Antibody changes against an aphid SUMO protein

The starting design is an antibody Fv that sits mainly on loops of its target, small ubiquitin-related modifier 2-like isoform X1 from Aphis gossypii. Its three heavy-chain CDRs supply most of the interface, with help from CDR-L3. All structures and binding outcomes here are computer predictions, not measurements.

Target: MVENRGDAYERIKLLVRDREHTSIKFKIRKNTLLKKLMNAYCVRTGMDMATTRFRYDGNMLNENDTPYTTNMGEGDVIEVFQAQIGG

Starting design: VH: EVQLVESGGGLVQPGGSLRLSCVASGLIVSTYLMSWVRQAPGKGLEWVSAIKGLSGKTYYSDSVKGRFTISRDSSMNTLYLQMDSLRVEDTAVYFCARDSMGPLRGGGPRAIFIDYWGQGTLVTVSS VL: QSVVTQPPSVSAAPGQKVTISCSGGSFFGSGVPVSWYQQLPGTAPKLLIYDNSKRASGIPDRFSGSKSGTSATLDITGLQTGDEADYYCGTLDYSLNRTVFGGGTKLTVL

Modelled complex:
């Protein structure tokens, strides 16, 4: 059965939006580890990966998630913010 | 604490309309996956509709598609269900709900489940 | 008309154990996680179990869940009269982007 392999190669557009409402678009395959998107976002924006957090539909994302494992689809929005260190 | 409070239910004739509201506290409705679930008298739970957080994409059961519209108002922190062309089989208690995602799994989809429910509002469609 | 099947009722005496099953044929065989909900008479449902076996906050350990193949179970031990309720299993159907509930099981504590 090859439906999952075809689904895994499907590219979708995701928006990463900060609290100031600035969005950056990423096109990635559904089987791509979100670590790649998170790293690319941090490099592009200068944010520190260690203190940056990503959230989808109110749920914290892990670097080992994929769009597939989190049920993301075309045009979905990922929220990004800085974790407060020390509290 | 999270609270979801539904209102807007009532008695309406077939073909009529109602708008249900769900006012939330302890969460921001526009950032979560939010759902409506209904329960006809003496029957089980039936999912009706959902709206994704920031993207606002909407989903409907086949039984209500084209007749019901889910929406929200961020300024009022409120989820809505506009119900048009109501039918007798739409008679139910309607619950507002927040969906949540479980922890990372080894390769499979994360669980998606309802972790908060409102108390419901009764809609009766009768001649 | 649910594709997810539960027995319509189960019963046992206080202190006993019951097992409530939830099966979905090929639907559950895809590795999709199951959740369980309790609905006390006249109230809204509440989450008991998510991700097959994880208890929601505040749920005592006499409630436990498991999933094997195309079937999931909710075990309730040390039954109390306050456990008399309807119990639903549920999950997201990722292919249709919709939540599917089982038909529900009425638990009577005799």
């Amino acid at each position: 059965m090859v439906e999952n392999r075809g689904d895994a190669y499907e590219r979708i557009k995701l928006l990463v939006r900060d609290r100031e409402h600035t969005s950056i678009k990423f096109k990635i395959r559904k089987n791509t580890l979100l670590k790649k998107l998170m790293n690319a976002y941090c490099v592009r924006t200068g944010m520190d990966m260690a203190t940056t957090r990503f959230r989808y539909d109110g749920n914290m994302l892990n670097e080992n998630d994929t769009p597939y494992t989190t049920n993301m689809g075309e045009g979905d929005v990922i929220e990004v913010f800085q974790a407060q260190i020390g509290g | 604490e999270v609270q979801l409070v539904e209102s807007g239910g009532g008695l309406v004739q077939p073909g009529g309309s109602l708008r249900l509201s769900c006012v939330a506290s302890g969460l921001i409705v526009s950032t979560y996956l939010m759902s409506w679930v209904r329960q006809a008298p003496g029957k089980g739970l039936e999912w009706v509709s959902a709206i994704k957080g920031l993207s606002g994409k909407t989903y409907y059961s086949d039984s209500v598609k084209g007749r019901f519209t889910i929406s929200r108002d961020s300024s009022m922190n409120t989820l809505y269900l506009q119900m048009d062309s109501l039918r007798v089989e739409d008679t139910a208690v309607y619950f507002c709900a927040r969906d949540s995602m479980g922890p990372l799994r080894g390769g499979g989809p994360r669980a998606i489940f309802i972790d908060y429910w409102g108390q419901g509002t009764l809609v009766t469609v009768s001649s | 008309q649910s594709v997810v099947t539960q027995p319509p009722s189960v019963s046992a005496a206080p202190g006993q154990k019951v097992t409530i099953s939830c099966s979905g044929g090929s639907f559950f065989g895809s590795g999709v996680p199951v959740s369980w909900y309790q609905q006390l008479p006249g109230t809204a449902p509440k989450l008991l179990i998510y991700d097959n076996s994880k208890r929601a906050s505040g749920i005592p350990d006499r409630f436990s869940g498991s999933k094997s193949g195309t079937s999931a179970t909710l075990d309730i031990t040390g039954l109390q009269t306050g456990d008399e309720a309807d119990y639903y299993c549920g999950t997201l159907d990722y292919s249709l982007n919709r939540t599917v509930f089982g038909g529900g099981t009425k638990l009577t504590v005799l």

Numbering runs sequentially along each chain. CDR-H1 lies against target Asp57 and Gly58, while heavy-chain Lys52 and Lys57 in CDR-H2 form salt bridges with target Asp76. CDR-H3 covers the target from Asn59 to Thr70, and light-chain Tyr94 and Asn97 meet target Asn71. Each step starts from the best design so far and is compared with it.

Step 1. In CDR-H3, heavy-chain Ser100 and the backbone of Met101 hydrogen-bond to target Asn59, and the methionine rests against target Tyr56, Asn59 and Thr70. What happens with glutamine in place of Ser100 and leucine in place of Met101?

Prediction: The pair ranks worse and is dropped. The hydrogen bonds survive, but leucine misses target Tyr56. Either change could be responsible.

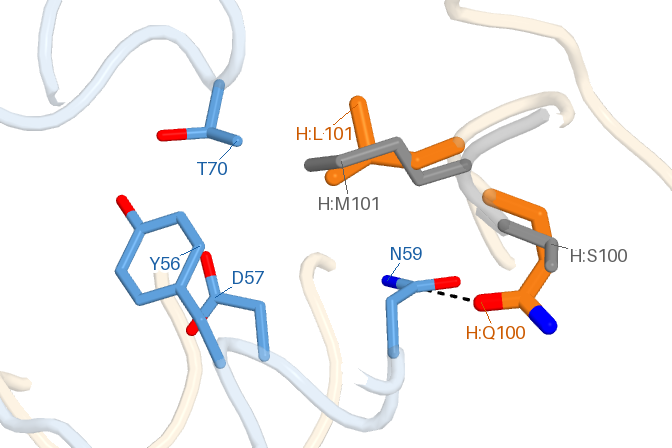
Heavy-chain Ser100 and Met101 (gray) and their glutamine and leucine replacements (orange), with target Tyr56, Asn59 and Thr70 (blue). Only one of the repeated predictions is pictured each time, with dashes for its possible hydrogen bonds; only those that persist from model to model count as bonds in the text.

Step 2. Heavy-chain Leu33 in CDR-H1 touches target Asp57. Heavy-chain Arg110 in CDR-H3 forms a salt bridge with target Asp65 and hydrogen-bonds to the target backbone at Met60 and Thr69. How do valine in place of Leu33 and glutamine in place of Arg110 fare?

Prediction: They rank far worse and are discarded. No reliable pose emerges. Glutamine cannot form the salt bridge, a plausible cost, but valine may contribute too.

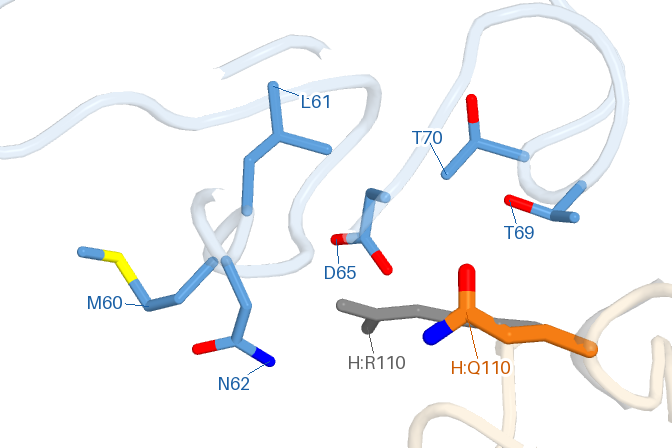
Glutamine in place of heavy-chain Arg110, with target Met60, Asp65 and Thr69.

Step 3. What about asparagine in place of heavy-chain Leu33, which leans on target Asp57?

Prediction: This ranks far worse, so leucine stays. Asparagine hydrogen-bonds to the aspartate, and some packing appears elsewhere. However, heavy-chain Met101 loses its bond to target Asn59, heavy-chain Leu104 leaves target Asn64, and light-chain Tyr94 leaves target Asn71. A short polar residue here seems to unsettle the wider interface.

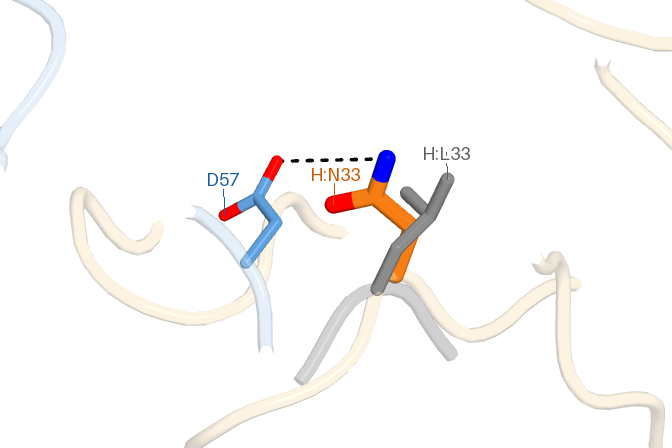
Asparagine in place of heavy-chain Leu33, with target Asp57.

Step 4. Heavy-chain Gly108 in CDR-H3 only grazes target Thr69. What does arginine in place of Gly108 do?

Prediction: The design ranks better, and arginine is carried forward. Contact with the threonine stays marginal and does not explain the gain. Positive charge may suit this acidic surface, or replacing glycine may steady the loop.

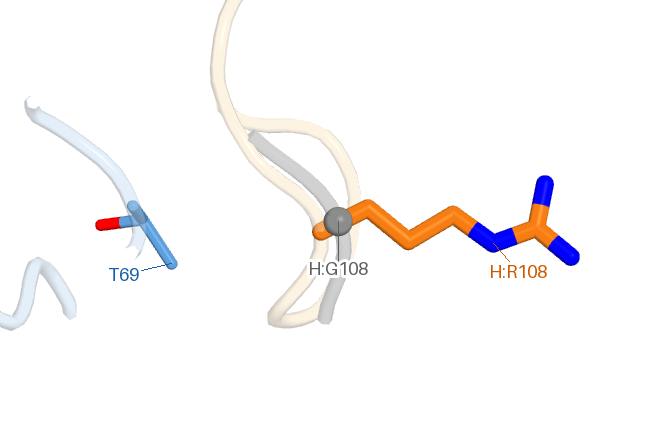
Arginine in place of heavy-chain Gly108, with target Thr69.

Step 5. Heavy-chain Tyr32 in CDR-H1 lies on target Gly58, and light-chain Leu92 in CDR-L3 brushes target Asn71. What follows from tryptophan in place of Tyr32 and phenylalanine in place of Leu92?

Prediction: Together they rank better, and both are kept. Tryptophan covers target Asp57 as well as Gly58, while phenylalanine remains peripheral. The broader tryptophan ring may pack more fully against the loop, though this step cannot separate the changes.

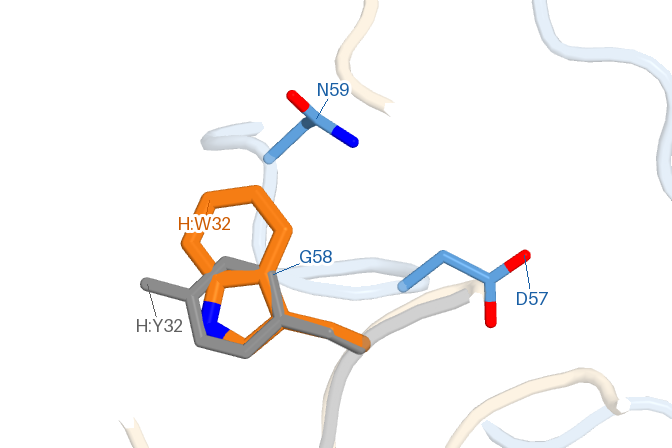
Tryptophan in place of heavy-chain Tyr32, with target Asp57, Gly58 and Asn59.

Step 6. Heavy-chain Ser55 in CDR-H2 hydrogen-bonds to target Asp76. How does arginine in place of Ser55 compare?

Prediction: It ranks far worse, and serine stays. The antibody cannot be placed with confidence. Heavy-chain Lys52 and Lys57 already engage that aspartate, so another long, positive side chain may crowd or repel them.

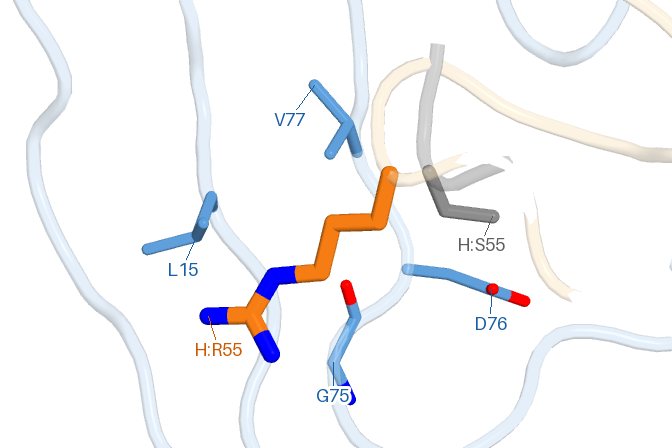
Arginine in place of heavy-chain Ser55, overlaid on the earlier pose, with target Gly75, Asp76 and Val77.

Step 7. Heavy-chain Arg110 pairs with target Asp65 and bonds backbone to backbone with target Thr69. What happens with methionine in place of Arg110?

Prediction: The variant ranks far worse and is set aside, with no dependable pose to inspect. Methionine is long and flexible but uncharged, which suggests that reach alone is insufficient here.

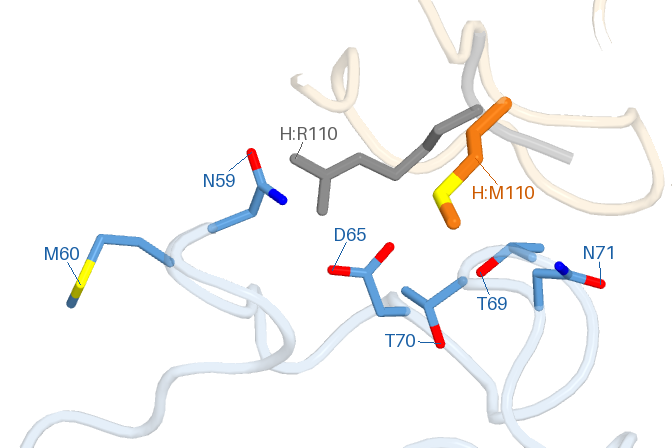
Methionine in place of heavy-chain Arg110, overlaid on the earlier pose, with target Met60, Asp65 and Thr69.

Step 8. Heavy-chain Leu33 still sits against target Asp57. What comes of arginine in place of Leu33?

Prediction: Arginine ranks better and joins the design. It packs against the same aspartate, while heavy-chain Met101 loses touch with target Tyr56. Its long stem may preserve packing that asparagine could not, and its charge may complement the aspartate, although no salt bridge appears.

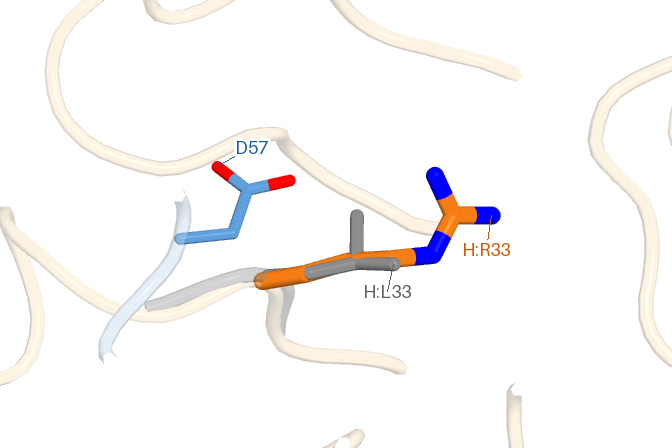
Arginine in place of heavy-chain Leu33, with target Asp57.

Step 9. Heavy-chain Arg108 hardly meets target Thr69. How does lysine in place of Arg108 fare?

Prediction: The ranking is about the same, so arginine remains. Lysine is just as peripheral, and heavy-chain Lys52 picks up contact with target Asp57. Either charge or the absence of glycine could still explain the earlier gain.

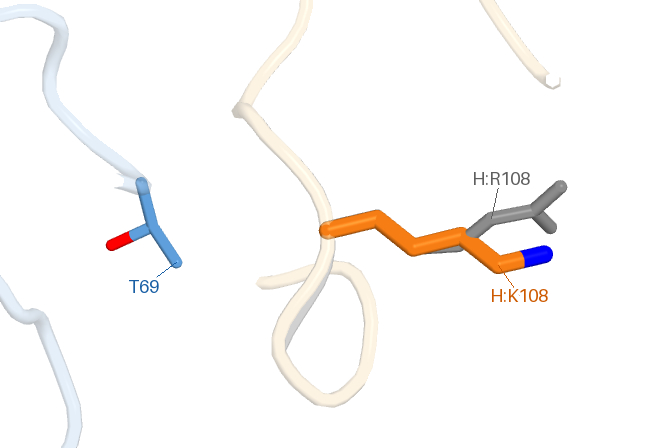
Lysine in place of heavy-chain Arg108, with target Thr69.

Step 10. Heavy-chain Thr31 in CDR-H1 shares a backbone hydrogen bond with target Gly58. What does asparagine in place of Thr31 do?

Prediction: It ranks worse and is dropped. The bond persists, so the contacts offer no explanation. Threonine's branched side chain may help shape the loop.

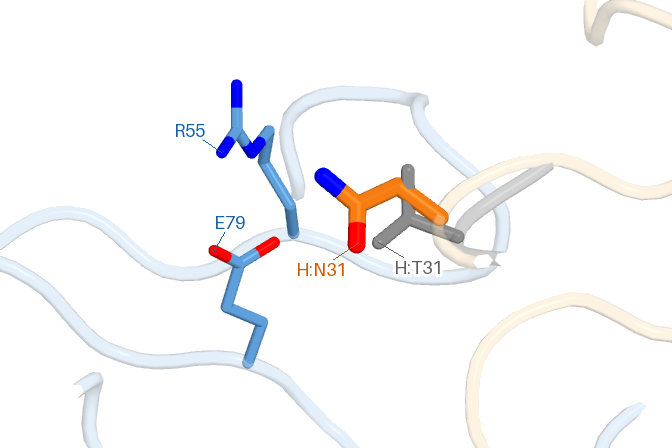
Asparagine in place of heavy-chain Thr31, with target Arg55 and Glu79.

Step 11. Light-chain Phe92 just skims target Asn71. What about glutamine in place of Phe92?

Prediction: The two rank about level, and phenylalanine stays. Glutamine has no lasting target contact. Elsewhere, heavy-chain Lys52 meets target Asp57, heavy-chain Met101 regains target Tyr56, and the light-chain Tyr94 backbone bonds to target Asn71. This tolerance hints that tryptophan mattered more in step 5.

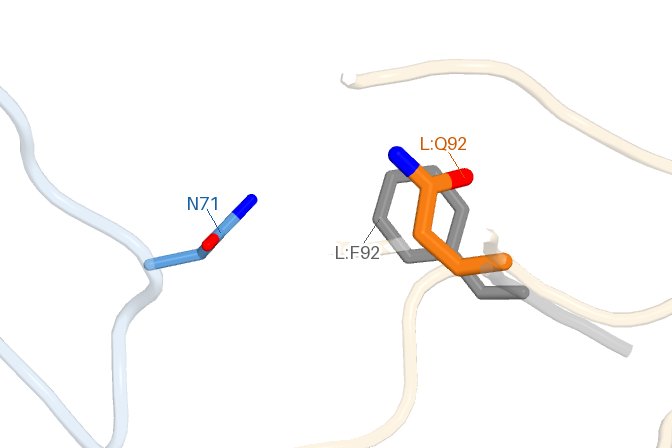
Glutamine in place of light-chain Phe92, with target Asn71.

Step 12. Heavy-chain Arg110 holds target Asp65 and the target backbone at Met60 and Thr69. What follows from isoleucine in place of Arg110?

Prediction: Isoleucine ranks far worse and is rejected. It keeps the backbone bond to target Thr69 and packs against that residue and Thr70, but the salt bridge and the bond to target Met60 vanish. Neighboring CDR-H3 residues also lose packing. Nonpolar contact apparently cannot replace arginine's polar links.

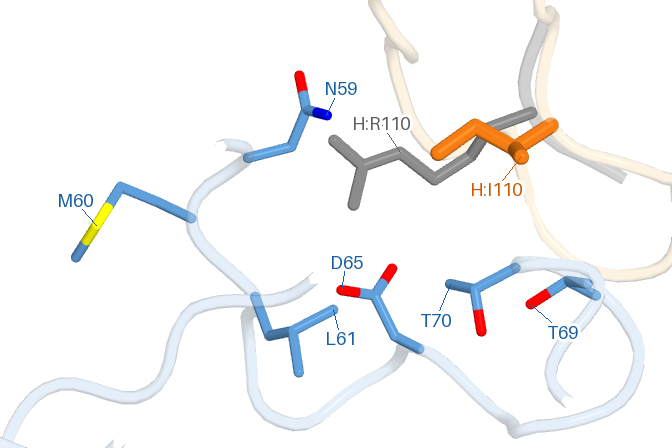
Isoleucine in place of heavy-chain Arg110, with target Met60, Asp65, Thr69 and Thr70.

Step 13. Heavy-chain Gly107 in CDR-H3 lightly touches Tyr68 and Thr69 in a short target helix. How does proline in place of Gly107 compare?

Prediction: It ranks about the same, and glycine is retained. Proline makes the same faint contacts, while heavy-chain Lys52 and Met101 gain packing on target Asp57 and Tyr56, respectively. Glycine's flexibility seems dispensable here.

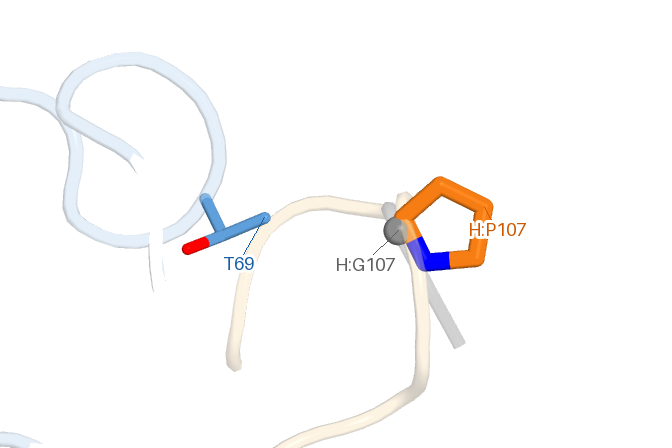
Proline in place of heavy-chain Gly107, with target Thr69.

Step 14. Heavy-chain Leu54 in CDR-H2 rests on Val77 and Glu79 in a target strand. What happens with methionine in place of Leu54?

Prediction: The ranking hardly moves, so leucine stays. Methionine keeps those contacts and also reaches target Arg17. Either hydrophobic side chain seems to cover this patch adequately.

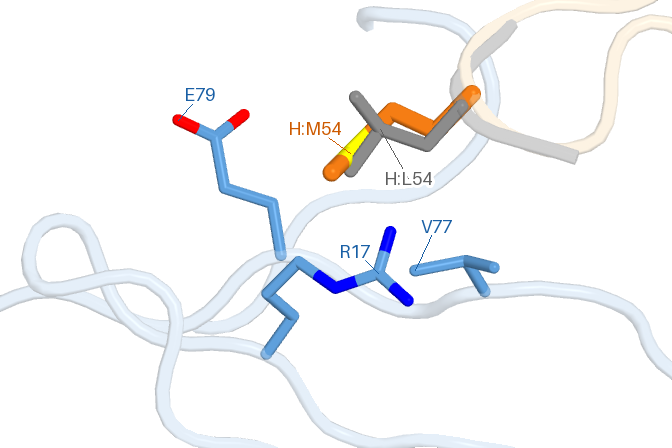
Methionine in place of heavy-chain Leu54, with target Arg17, Val77 and Glu79.

Step 15. Heavy-chain Leu104 in CDR-H3 lies across target Asn62, Asn64 and Asp65, and heavy-chain Arg110 engages target Met60, Asp65 and Thr69. What comes of valine in place of both Leu104 and Arg110?

Prediction: This pair ranks far worse and is discarded. Heavy-chain Val104 misses target Asn64, and heavy-chain Val110 holds only target Thr69, although heavy-chain Met101 regains target Tyr56. Losing arginine probably matters most, given steps 7 and 12, but neither valine is tested alone.

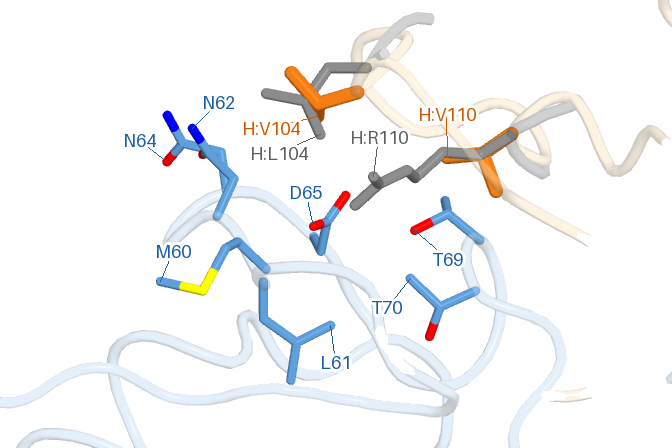
Valines in place of heavy-chain Leu104 and Arg110, with target Met60, Asn62, Asn64, Asp65 and Thr69.

The overall best is the design from step 8, which ranks far better than the start and has a confidently predicted interface. It carries heavy-chain Trp32, Arg33 and Arg108, plus light-chain Phe92.

Final design: VH: EVQLVESGGGLVQPGGSLRLSCVASGLIVSTWRMSWVRQAPGKGLEWVSAIKGLSGKTYYSDSVKGRFTISRDSSMNTLYLQMDSLRVEDTAVYFCARDSMGPLRGGRPRAIFIDYWGQGTLVTVSS VL: QSVVTQPPSVSAAPGQKVTISCSGGSFFGSGVPVSWYQQLPGTAPKLLIYDNSKRASGIPDRFSGSKSGTSATLDITGLQTGDEADYYCGTFDYSLNRTVFGGGTKLTVL

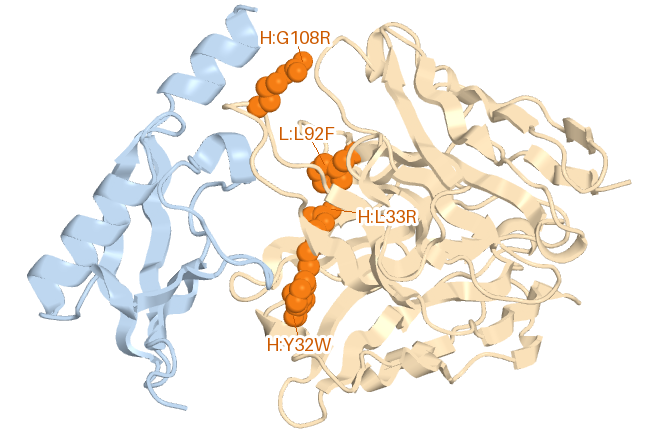
The final complex, with the target pale blue, the antibody pale orange and the changed side chains as orange spheres.

Against this target, the predictions favor carefully placed positive charge. The clearest need is heavy-chain Arg110, reaching target Asp65 and the Met60 backbone. Arginine is also favored at heavy-chain position 33, beside target Asp57, and arginine or lysine at heavy-chain position 108. Around target Asp76, the modelled interface uses small, polar heavy-chain Ser55 alongside heavy-chain Lys52 and Lys57. Those lysines are never varied, nor are light-chain Tyr94 and Asn97 at target Asn71.

Elsewhere on the heavy chain, the predictions favor keeping Thr31, the Ser100 and Met101 pair, and leucine or methionine at position 54, with less direct support for Trp32 and Leu104. Heavy-chain position 107 and light-chain position 92 appear tolerant. The heavy-chain choices they disfavor most are an uncharged residue at 110, arginine at 55 and asparagine at 33, even though that asparagine adds a hydrogen bond.